User: A tyrosine on a helix of the target meets both chains of my starting antibody Fv. The target is the ATPase component of an ABC-type multidrug transport system from Dictyoglomus thermophilum.

Target: MGGERNLYTRLSAIENLEYFADLYGVPYKNRKEKIKELLEIVGLPSNRLKDKVETYSKGMKQKLQIARGLINDPEIIFLDEPTIGLDPIGAREIRNIIKRLKNMKKPLFLRVITCRK

Starting Fv: VH: EVQLQESGPSLVKPSQTLSLTCSVTGDSADYLPWSWIRKFPGNKLEYMGYITSEDNTDYHPSLKSRISITRDTSKNQHYLQLSSVTTEDTATYYCANLPGIYWGEGTLVTVSA VL: DIVLTQSPATLSVTPGDSVSLSCRASQSVNKNLHWYQQKSHESPRLLIKYASESLSGIPSRFSGSGSGTDFTLSINSVETEDFGMYFCQQDSGNSFTFGGGTKLEIK

Computed backbone of the complex, before any changes:
């Protein structure tokens, strides 16, 4: 199954995360702060957060997909071939995000499981 | 909690423009994309379109020449205009968020000579 | 546009029966298929998201299955409050469409 089947390319990154938050029943309390934190963690440029996702590079879409996967506070996230199709700089950025996520301490431990780096 | 309420005329004559207002109240009222959906006699639902927080719109292709969705952030209201209506536009009209978790109560609009 | 075909159009059952409602897409929507219930004089309510994922507050007798083009909503032991309309809806692309609906009615 493809890794981007749930992104809505005519919506912005913020609007995509709000869309998924609503579908997953994420409480409105602190939701905006949670979305801001996720976007910072995945390194999406703040000046691009209101642009339509259809204008995003593959690397930017992958960053948003990672943020989407985290919106409902999972204990485990599966990243299937998270760097496929990225240039060396983009692939390094994604690998660094994955390392950061693996090292984060939370009330619940987050596990990141990747298939083919 | 988000609450939505549609308002507008219940009767519109053919060839006129149907104008409806969606009033939004509640916690996260101000940034989500908002949509319009209608239910025809016979229980068929049609997704009409939406407006984003940046005033971008996306419309069902069959309606694109006749539909306008706009918003007024200061009033927390979203508006539907559908021009050149016919009796085939008779339906119950709903506003909802995108993806359709919060819905208004719906308002029946009859198009009749 | 992706056309969603629901069958049957009407399903007459006695409370306590178990039923399955079908939704078929004209092209693959992967798992981007959602199920809504609409009772008389009410607005639609989301029952199942992403083909098979449950929601808080929805009775466990509702379940969904499928992927690609063929999807099923199952209701195990129908209760009197379950009668009404059921719609599938897809959002796999930028076009959002509904199926024609199935009416679940008392026999």
């Amino acid at each position: 199954m493809g890794g981007e089947r749930n992104l809505y390319t005519r919506l912005s990154a913020i609007e995509n995360l709000e869309y998924f938050a609503d579908l997953y029943g994420v409480p409105y309390k602190n939701r905006k702060e949670k979305i801001k934190e996720l976007l910072e963690i995945v390194g999406l440029p703040s000046n691009r957060l209101k642009d339509k996702v259809e204008t995003y590079s593959k690397g930017m879409k992958q960053k948003l997909q990672i943020a989407r996967g985290l919106i409902n506070d999972p204990e485990i996230i599966f990243l299937d071939e998270p760097t496929i199709g990225l240039d060396p700089i983009g692939a390094r950025e994604i690998r660094n995000i994955i390392k950061r996520l693996k090292n984060m301490k939370k009330p619940l431990f987050l596990r990141v499981i990747t298939c083919r780096k | 909690e988000v609450q939505l309420q549609e308002s507008g005329p219940s009767l519109v004559k053919p060839s006129q423009t149907l104008s409806l207002t969606c009033s939004v109240t509640g916690d996260s009222a101000d940034y989500l994309p908002w949509s319009w959906i209608r239910k025809f006699p016979g229980n068929k639902l049609e997704y009409m379109g939406y407006i984003t927080s940046e005033d971008n719109t996306d419309y069902h292709p069959s309606l694109k020449s006749r539909i306008s969705i706009t918003r007024d952030t200061s009033k927390n209201q979203h508006y539907l205009q559908l021009s050149s209506v016919t009796t085939e536009d008779t339906a119950t009209y709903y506003c909802a968020n995108l993806p359709g978790i919060y819905w208004g109560e719906g308002t029946l609009v009859t198009v009749s000579a | 546009d992706i056309v969603l075909t629901q069958s049957p159009a009407t399903l007459s059952v006695t409370p306590g029966d178990s039923v399955s409602l079908s939704c078929r897409a004209s092209q693959s929507v992967n798992k981007n298929l959602h199920w809504y219930q609409q009772k008389s004089h009410e607005s639609p309510r989301l029952l199942i998201k992403y083909a098979s994922e449950s929601l808080s507050g929805i009775p466990s007798r509702f379940s969904g299955s499928g992927s690609g083009t063929d999807f099923t909503l199952s209701i195990n032991s129908v209760e009197t409050e379950d009668f009404g309309m059921y719609f599938c809806q897809q959002d796999s692309g930028n076009s959002f469409t509904f199926g024609g609906g199935t009416k679940l009615e008392i026999k």

How does the antibody sit on it?

Reply: That tyrosine is Tyr19. Antibody residues take the prefix H: or L:, target residues take none, and numbering is sequential along each chain. H:Leu98 and H:Pro99 lie against Tyr19, and L:Asp91 hydrogen-bonds to it. The site also offers nonpolar surface at Tyr8, Leu11, Leu23 and Tyr28, and charges such as Arg10 and Glu15. Every structure and binding effect described here is predicted by computation, not measured.

User: What happens with H:Ser53 to Glu plus L:Lys49 to Leu?

Reply: H:Ser53 hydrogen-bonds to Glu15 through its side chain and backbone, while L:Lys49 rests on Leu23 and Tyr24. The variant ranks far worse than the parent sequence, meaning the best design so far. It has no reliable pose. A carboxylate beside Glu15 could be repelled, but either edit may be responsible.

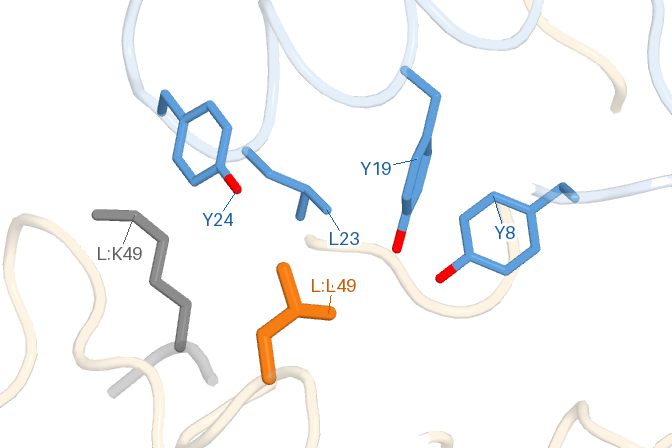
L:Lys49 to Leu is shown with the old side chain gray, the new one orange, and the target's Tyr8, Tyr19, Leu23 and Tyr24 blue. In every panel, a dashed line is a polar contact in that particular model; the text goes by what most predictions agree on, which may be fewer bonds.

User: And H:Thr52 to Ser?

Reply: This CDR-H2 threonine sits against Glu15. The predicted effect is strongly negative, and the antibody's placement becomes uncertain. Serine keeps the hydroxyl, so the missing methyl group probably matters for packing or loop shape.

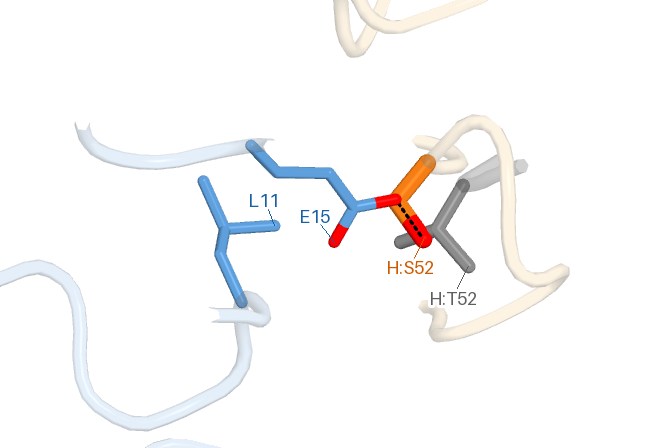
H:Thr52 to Ser is shown with Leu11 and Glu15.

User: What about H:Ser28 to Thr with L:Asn32 to Val?

Reply: H:Ser28 touches Tyr28, and L:Asn32 only grazes Arg5, Asn6 and Tyr8. The variant ranks about the same, so the parent sequence stays. Neither new residue holds a steady contact, which suggests the old contacts contribute little.

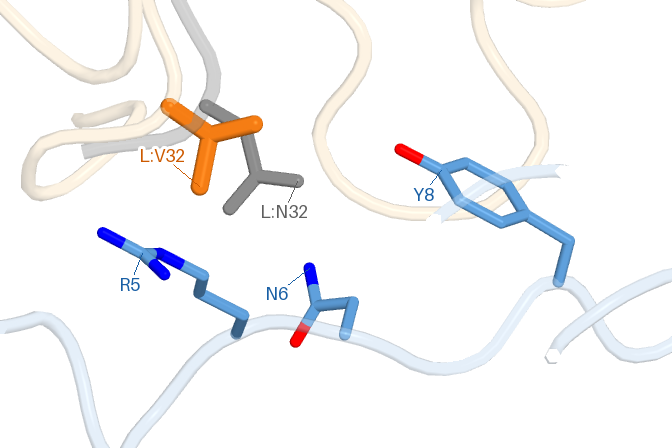
L:Asn32 to Val appears with Arg5, Asn6 and Tyr8.

User: How does L:Lys49 to Gln fare?

Reply: This framework lysine lies along Leu23 and Tyr24. Glutamine is inferior by the score and yields no dependable pose. Both variants replacing this lysine lose ground, so its reach or charge may be useful.

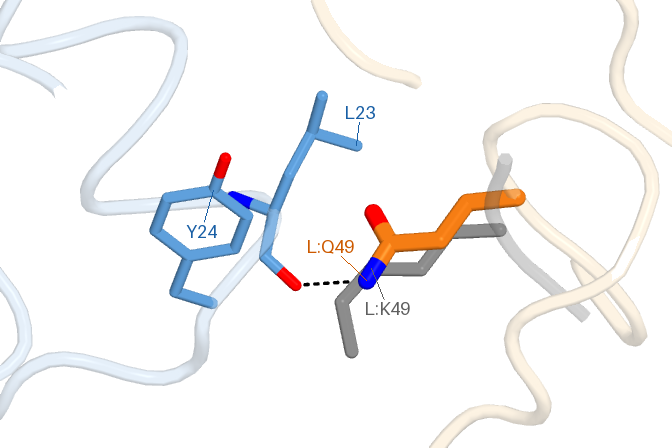
L:Lys49 to Gln is drawn with Leu23 and Tyr24.

User: What does H:Thr52 to Val do?

Reply: It again replaces the threonine resting on Glu15, and is expected to hurt greatly. The new contacts cannot be trusted. Valine keeps the branched shape and serine the hydroxyl, yet neither suffices, so the position seems to need both.

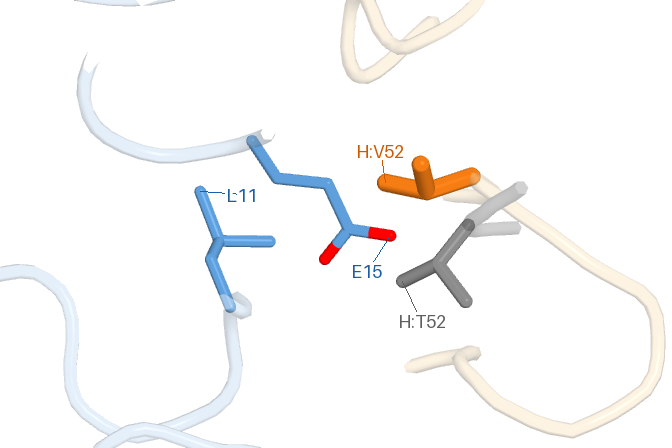
H:Thr52 to Val appears with Leu11 and Glu15.

User: And L:Phe96 to Asn?

Reply: The phenylalanine, in CDR-L3, packs against Tyr8. This variant ranks far worse, with no well-defined pose. A small polar amide probably cannot replace the broad surface that an aromatic ring offers Tyr8.

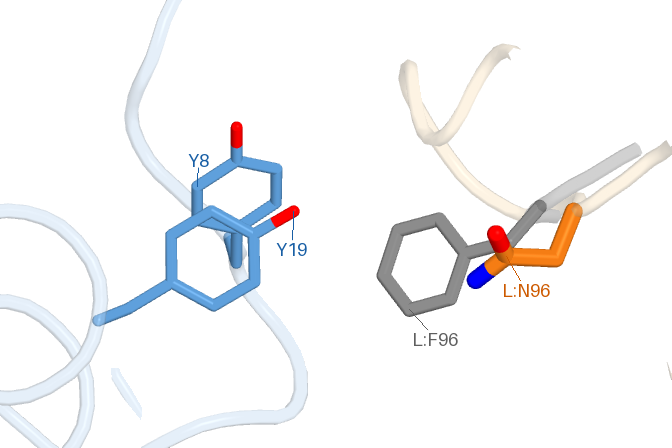
L:Phe96 to Asn is laid onto the earlier design's pose, with Tyr8 and Tyr19.

User: What about H:Tyr50 to Glu with L:Asp91 to Met?

Reply: H:Tyr50 covers Leu11, while L:Asp91 touches Tyr8 and hydrogen-bonds to both Tyr8 and Tyr19. By the score, the pair is far inferior, and its geometry is uncertain. Putting charge against a leucine could be costly, as could depriving the tyrosine hydroxyls of their partner, but the effects cannot be separated.

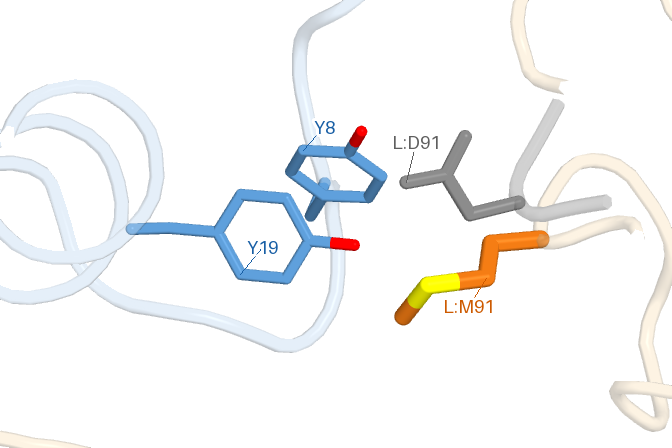
L:Asp91 to Met is overlaid on the earlier design's pose, with Tyr8 and Tyr19.

User: How about H:Asp30 to Glu and H:Pro99 to Tyr?

Reply: H:Asp30 forms a salt bridge with Lys32, and H:Pro99 in CDR-H3 nestles against Tyr19, Asp22 and Leu23. The predicted effect is large and negative. No convincing pose emerges. Tyrosine may be too bulky so close to the helix, though the longer acid could also contribute.

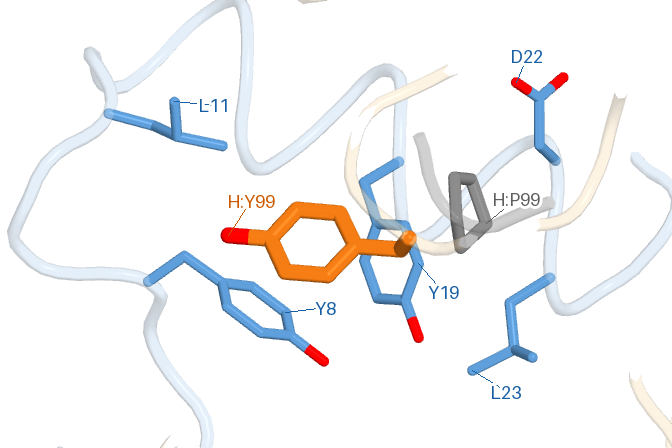
H:Pro99 to Tyr is shown with Tyr8, Leu11, Tyr19, Asp22 and Leu23.

User: What comes of H:Tyr102 to Met?

Reply: This CDR-H3 tyrosine leans on Tyr28 and hydrogen-bonds to it. The variant ranks far better and becomes the parent sequence. Methionine keeps the packing without the hydrogen bond. Elsewhere, H:Glu54 loses its salt bridge to Lys50, and L:Phe96 its contact with Tyr8. A flexible side chain may fit more easily here, but the contacts do not explain so large a gain.

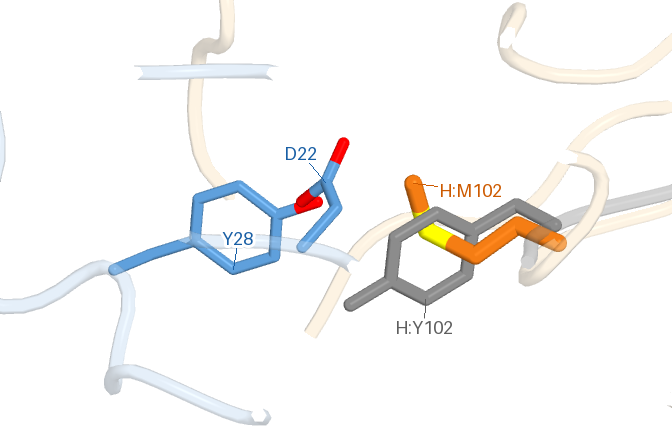
H:Tyr102 to Met is drawn with Asp22 and Tyr28.

User: And H:Glu54 to Gln with H:Pro99 to Ala?

Reply: H:Glu54 now rests on Lys50, and H:Pro99 on Tyr19 and Leu23. The predicted effect is about neutral, so neither edit is kept. Both replacements preserve those contacts. Others shift: L:Phe96 regains Tyr8, for example, while H:Met102 leaves Tyr28. A small residue seems sufficient at H:99.

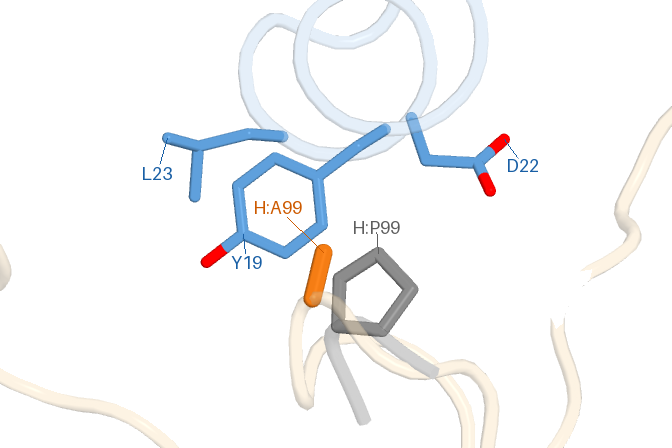
H:Pro99 to Ala appears with Tyr19, Asp22 and Leu23.

User: What about H:Tyr31 to Ile plus H:Ser53 to Thr?

Reply: H:Tyr31 touches Ile14, Glu18 and Lys32, and H:Ser53 hydrogen-bonds to Glu15. The variant is roughly level by the score and is set aside. Isoleucine gives up only Ile14, and threonine retains the bonding to Glu15, which may be why little changes.

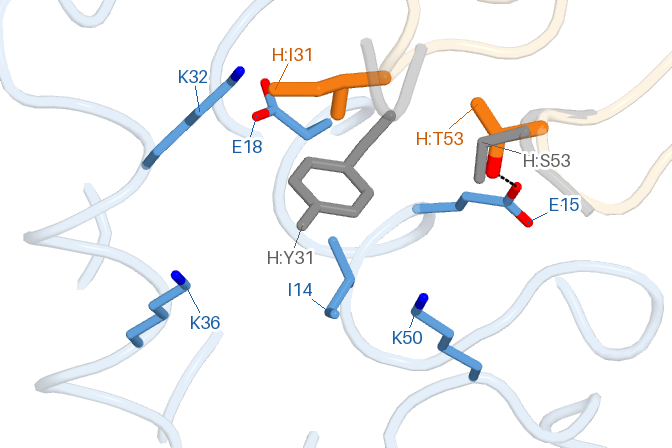
H:Tyr31 to Ile and H:Ser53 to Thr are shown with target residues including Ile14, Glu15, Glu18 and Lys32.

User: How do H:Pro33 to Leu and H:Asn56 to Arg fare?

Reply: H:Pro33 contacts Leu11, and H:Asn56 contacts Lys52. Together the edits are expected to help, and both enter the parent sequence. The leucine lies against Glu15 and Tyr19. The arginine forms a salt bridge with Glu15 and hydrogen-bonds to the Lys50 backbone, though it sits near the like charge of Lys52. Glu15 also trades its hydrogen bonding with H:Ser53 for a bond to H:Thr52, and L:Asn30 and L:Asn32 bond to Asn6. Fuller packing and charge pairing are both plausible reasons, and neither edit can be credited alone.

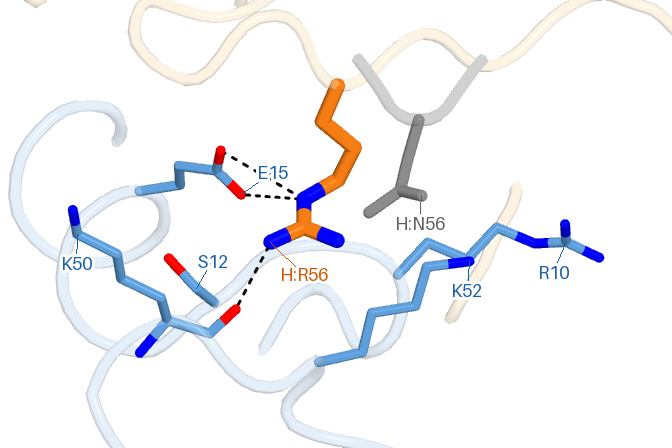
H:Asn56 to Arg is drawn with Arg10, Ser12, Glu15, Lys50 and Lys52.

User: And L:Ser95 to Arg?

Reply: The serine has no lasting contact with the target. The ranking hardly moves, and the edit is dropped. Arginine finds no steady partner either, so its charge presumably goes unused.

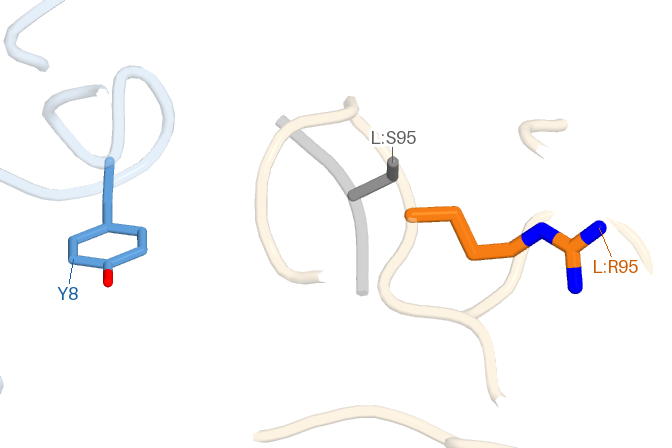
L:Ser95 to Arg appears with Tyr8.

User: What does H:Leu32 to Tyr do?

Reply: In the current parent sequence, this leucine touches Tyr28. The edit is expected neither to help nor to hurt, so leucine stays. Tyrosine merely brushes Lys32, suggesting that this contact with Tyr28 is dispensable.

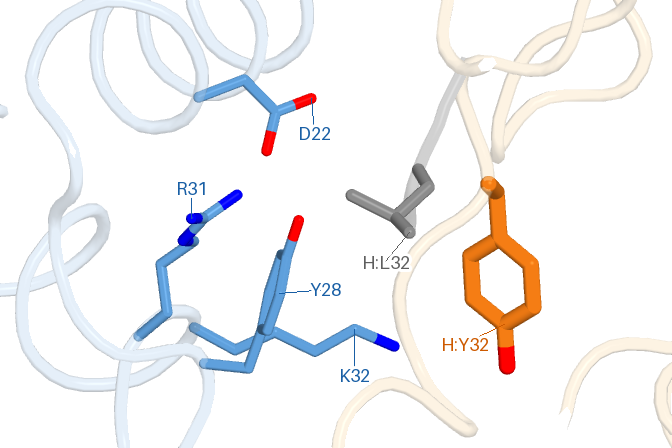
H:Leu32 to Tyr is shown with Asp22, Tyr28, Arg31 and Lys32.

User: What about H:Pro99 to Ala with L:Phe96 to Trp?

Reply: H:Pro99 now meets Tyr19, Asp22 and Leu23, while L:Phe96 meets Tyr8 and Tyr19. This variant is superior by the score and becomes the parent sequence. Alanine retains Tyr19 and Leu23, and tryptophan lies against Tyr8. New hydrogen bonds join H:Ser53 to Glu18 and L:Lys49 to Tyr19, while those to Asn6 disappear. The larger ring may suit Tyr8, and the earlier alanine variant's neutrality hints that way, but no variant isolates either edit.

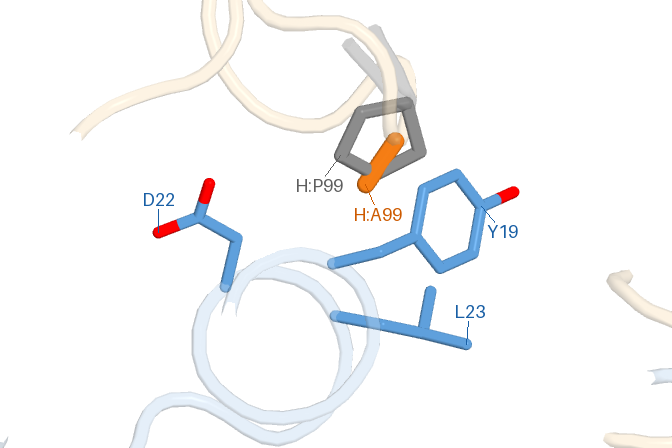
H:Pro99 to Ala is drawn with Tyr19, Asp22 and Leu23.

User: How about L:Asn30 to Asp?

Reply: This asparagine no longer holds on to the target. The predicted effect is negligible, and the parent sequence stands. Aspartate makes no stable contact either, apparently gaining nothing from the positive charge of Arg5.

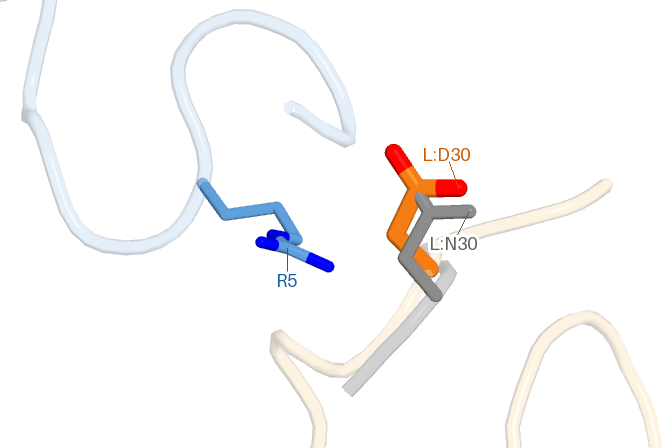
L:Asn30 to Asp appears with Arg5.

User: And H:Glu54 to Gln by itself?

Reply: The glutamate hydrogen-bonds to Ser12 and touches both Lys50 and the like-charged Glu15. The variant ranks about the same and is not kept. Glutamine preserves these contacts and adds a hydrogen bond to the Lys50 backbone, but packing is lost between H:Leu33 and Glu15 and between L:Asn94 and Arg10. Those losses may offset any relief from repulsion.

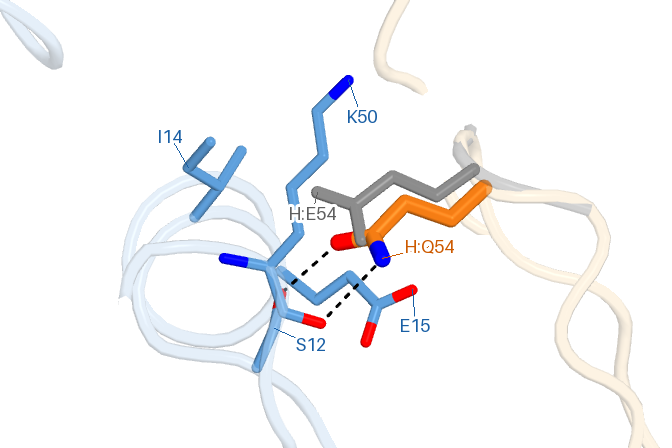
H:Glu54 to Gln is shown with Ser12, Ile14, Glu15 and Lys50.

User: Which design is best overall?

Reply: It combines H:Pro33 to Leu, H:Asn56 to Arg, H:Pro99 to Ala, H:Tyr102 to Met and L:Phe96 to Trp. It ranks far better than the start, and its interface is predicted with confidence.

Final Fv: VH: EVQLQESGPSLVKPSQTLSLTCSVTGDSADYLLWSWIRKFPGNKLEYMGYITSEDRTDYHPSLKSRISITRDTSKNQHYLQLSSVTTEDTATYYCANLAGIMWGEGTLVTVSA VL: DIVLTQSPATLSVTPGDSVSLSCRASQSVNKNLHWYQQKSHESPRLLIKYASESLSGIPSRFSGSGSGTDFTLSINSVETEDFGMYFCQQDSGNSWTFGGGTKLEIK

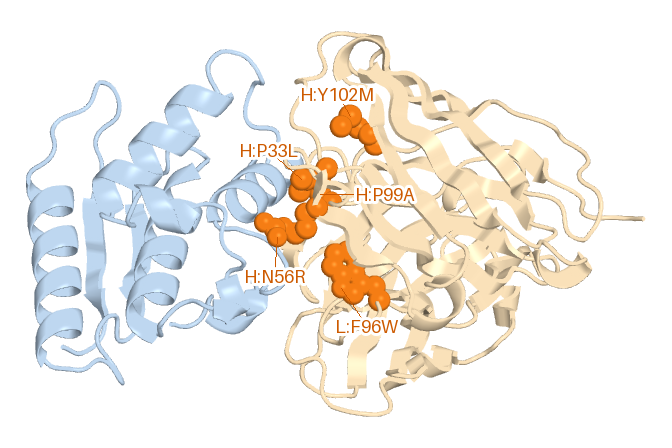
The whole final complex shows the target in pale blue, the antibody in pale orange, and the side chains that differ from the start as orange spheres.

User: What does this target want from a binder?

Reply: The predictions favor nonpolar cover over Tyr8, Leu11, Tyr19 and Leu23. That means an aromatic ring at L:96, a compact residue at H:99, and packing from H:Leu33, H:Tyr50, H:Leu98 and H:Ile101. The target's tyrosines also take hydrogen bonds in the model: Tyr8 from L:Asp91 and L:Tyr50, Tyr19 from L:Lys49, and Tyr24 from L:Glu53.

Around Glu15, they favor threonine at H:52 and arginine at H:56, the latter assessed only alongside H:Leu33, while H:Asp58 pairs with Arg10. Methionine is strongly preferred to tyrosine at H:102, although it is not among the final contacts.

They argue against serine or valine at H:52, asparagine at L:96 and replacing L:Lys49. With less certainty, because the edits come in pairs, they also discourage a bulky residue at H:99, glutamate at H:50 or H:53, and methionine at L:91. Adding charge at L:30 or L:95, where it finds no steady partner, brings no predicted benefit.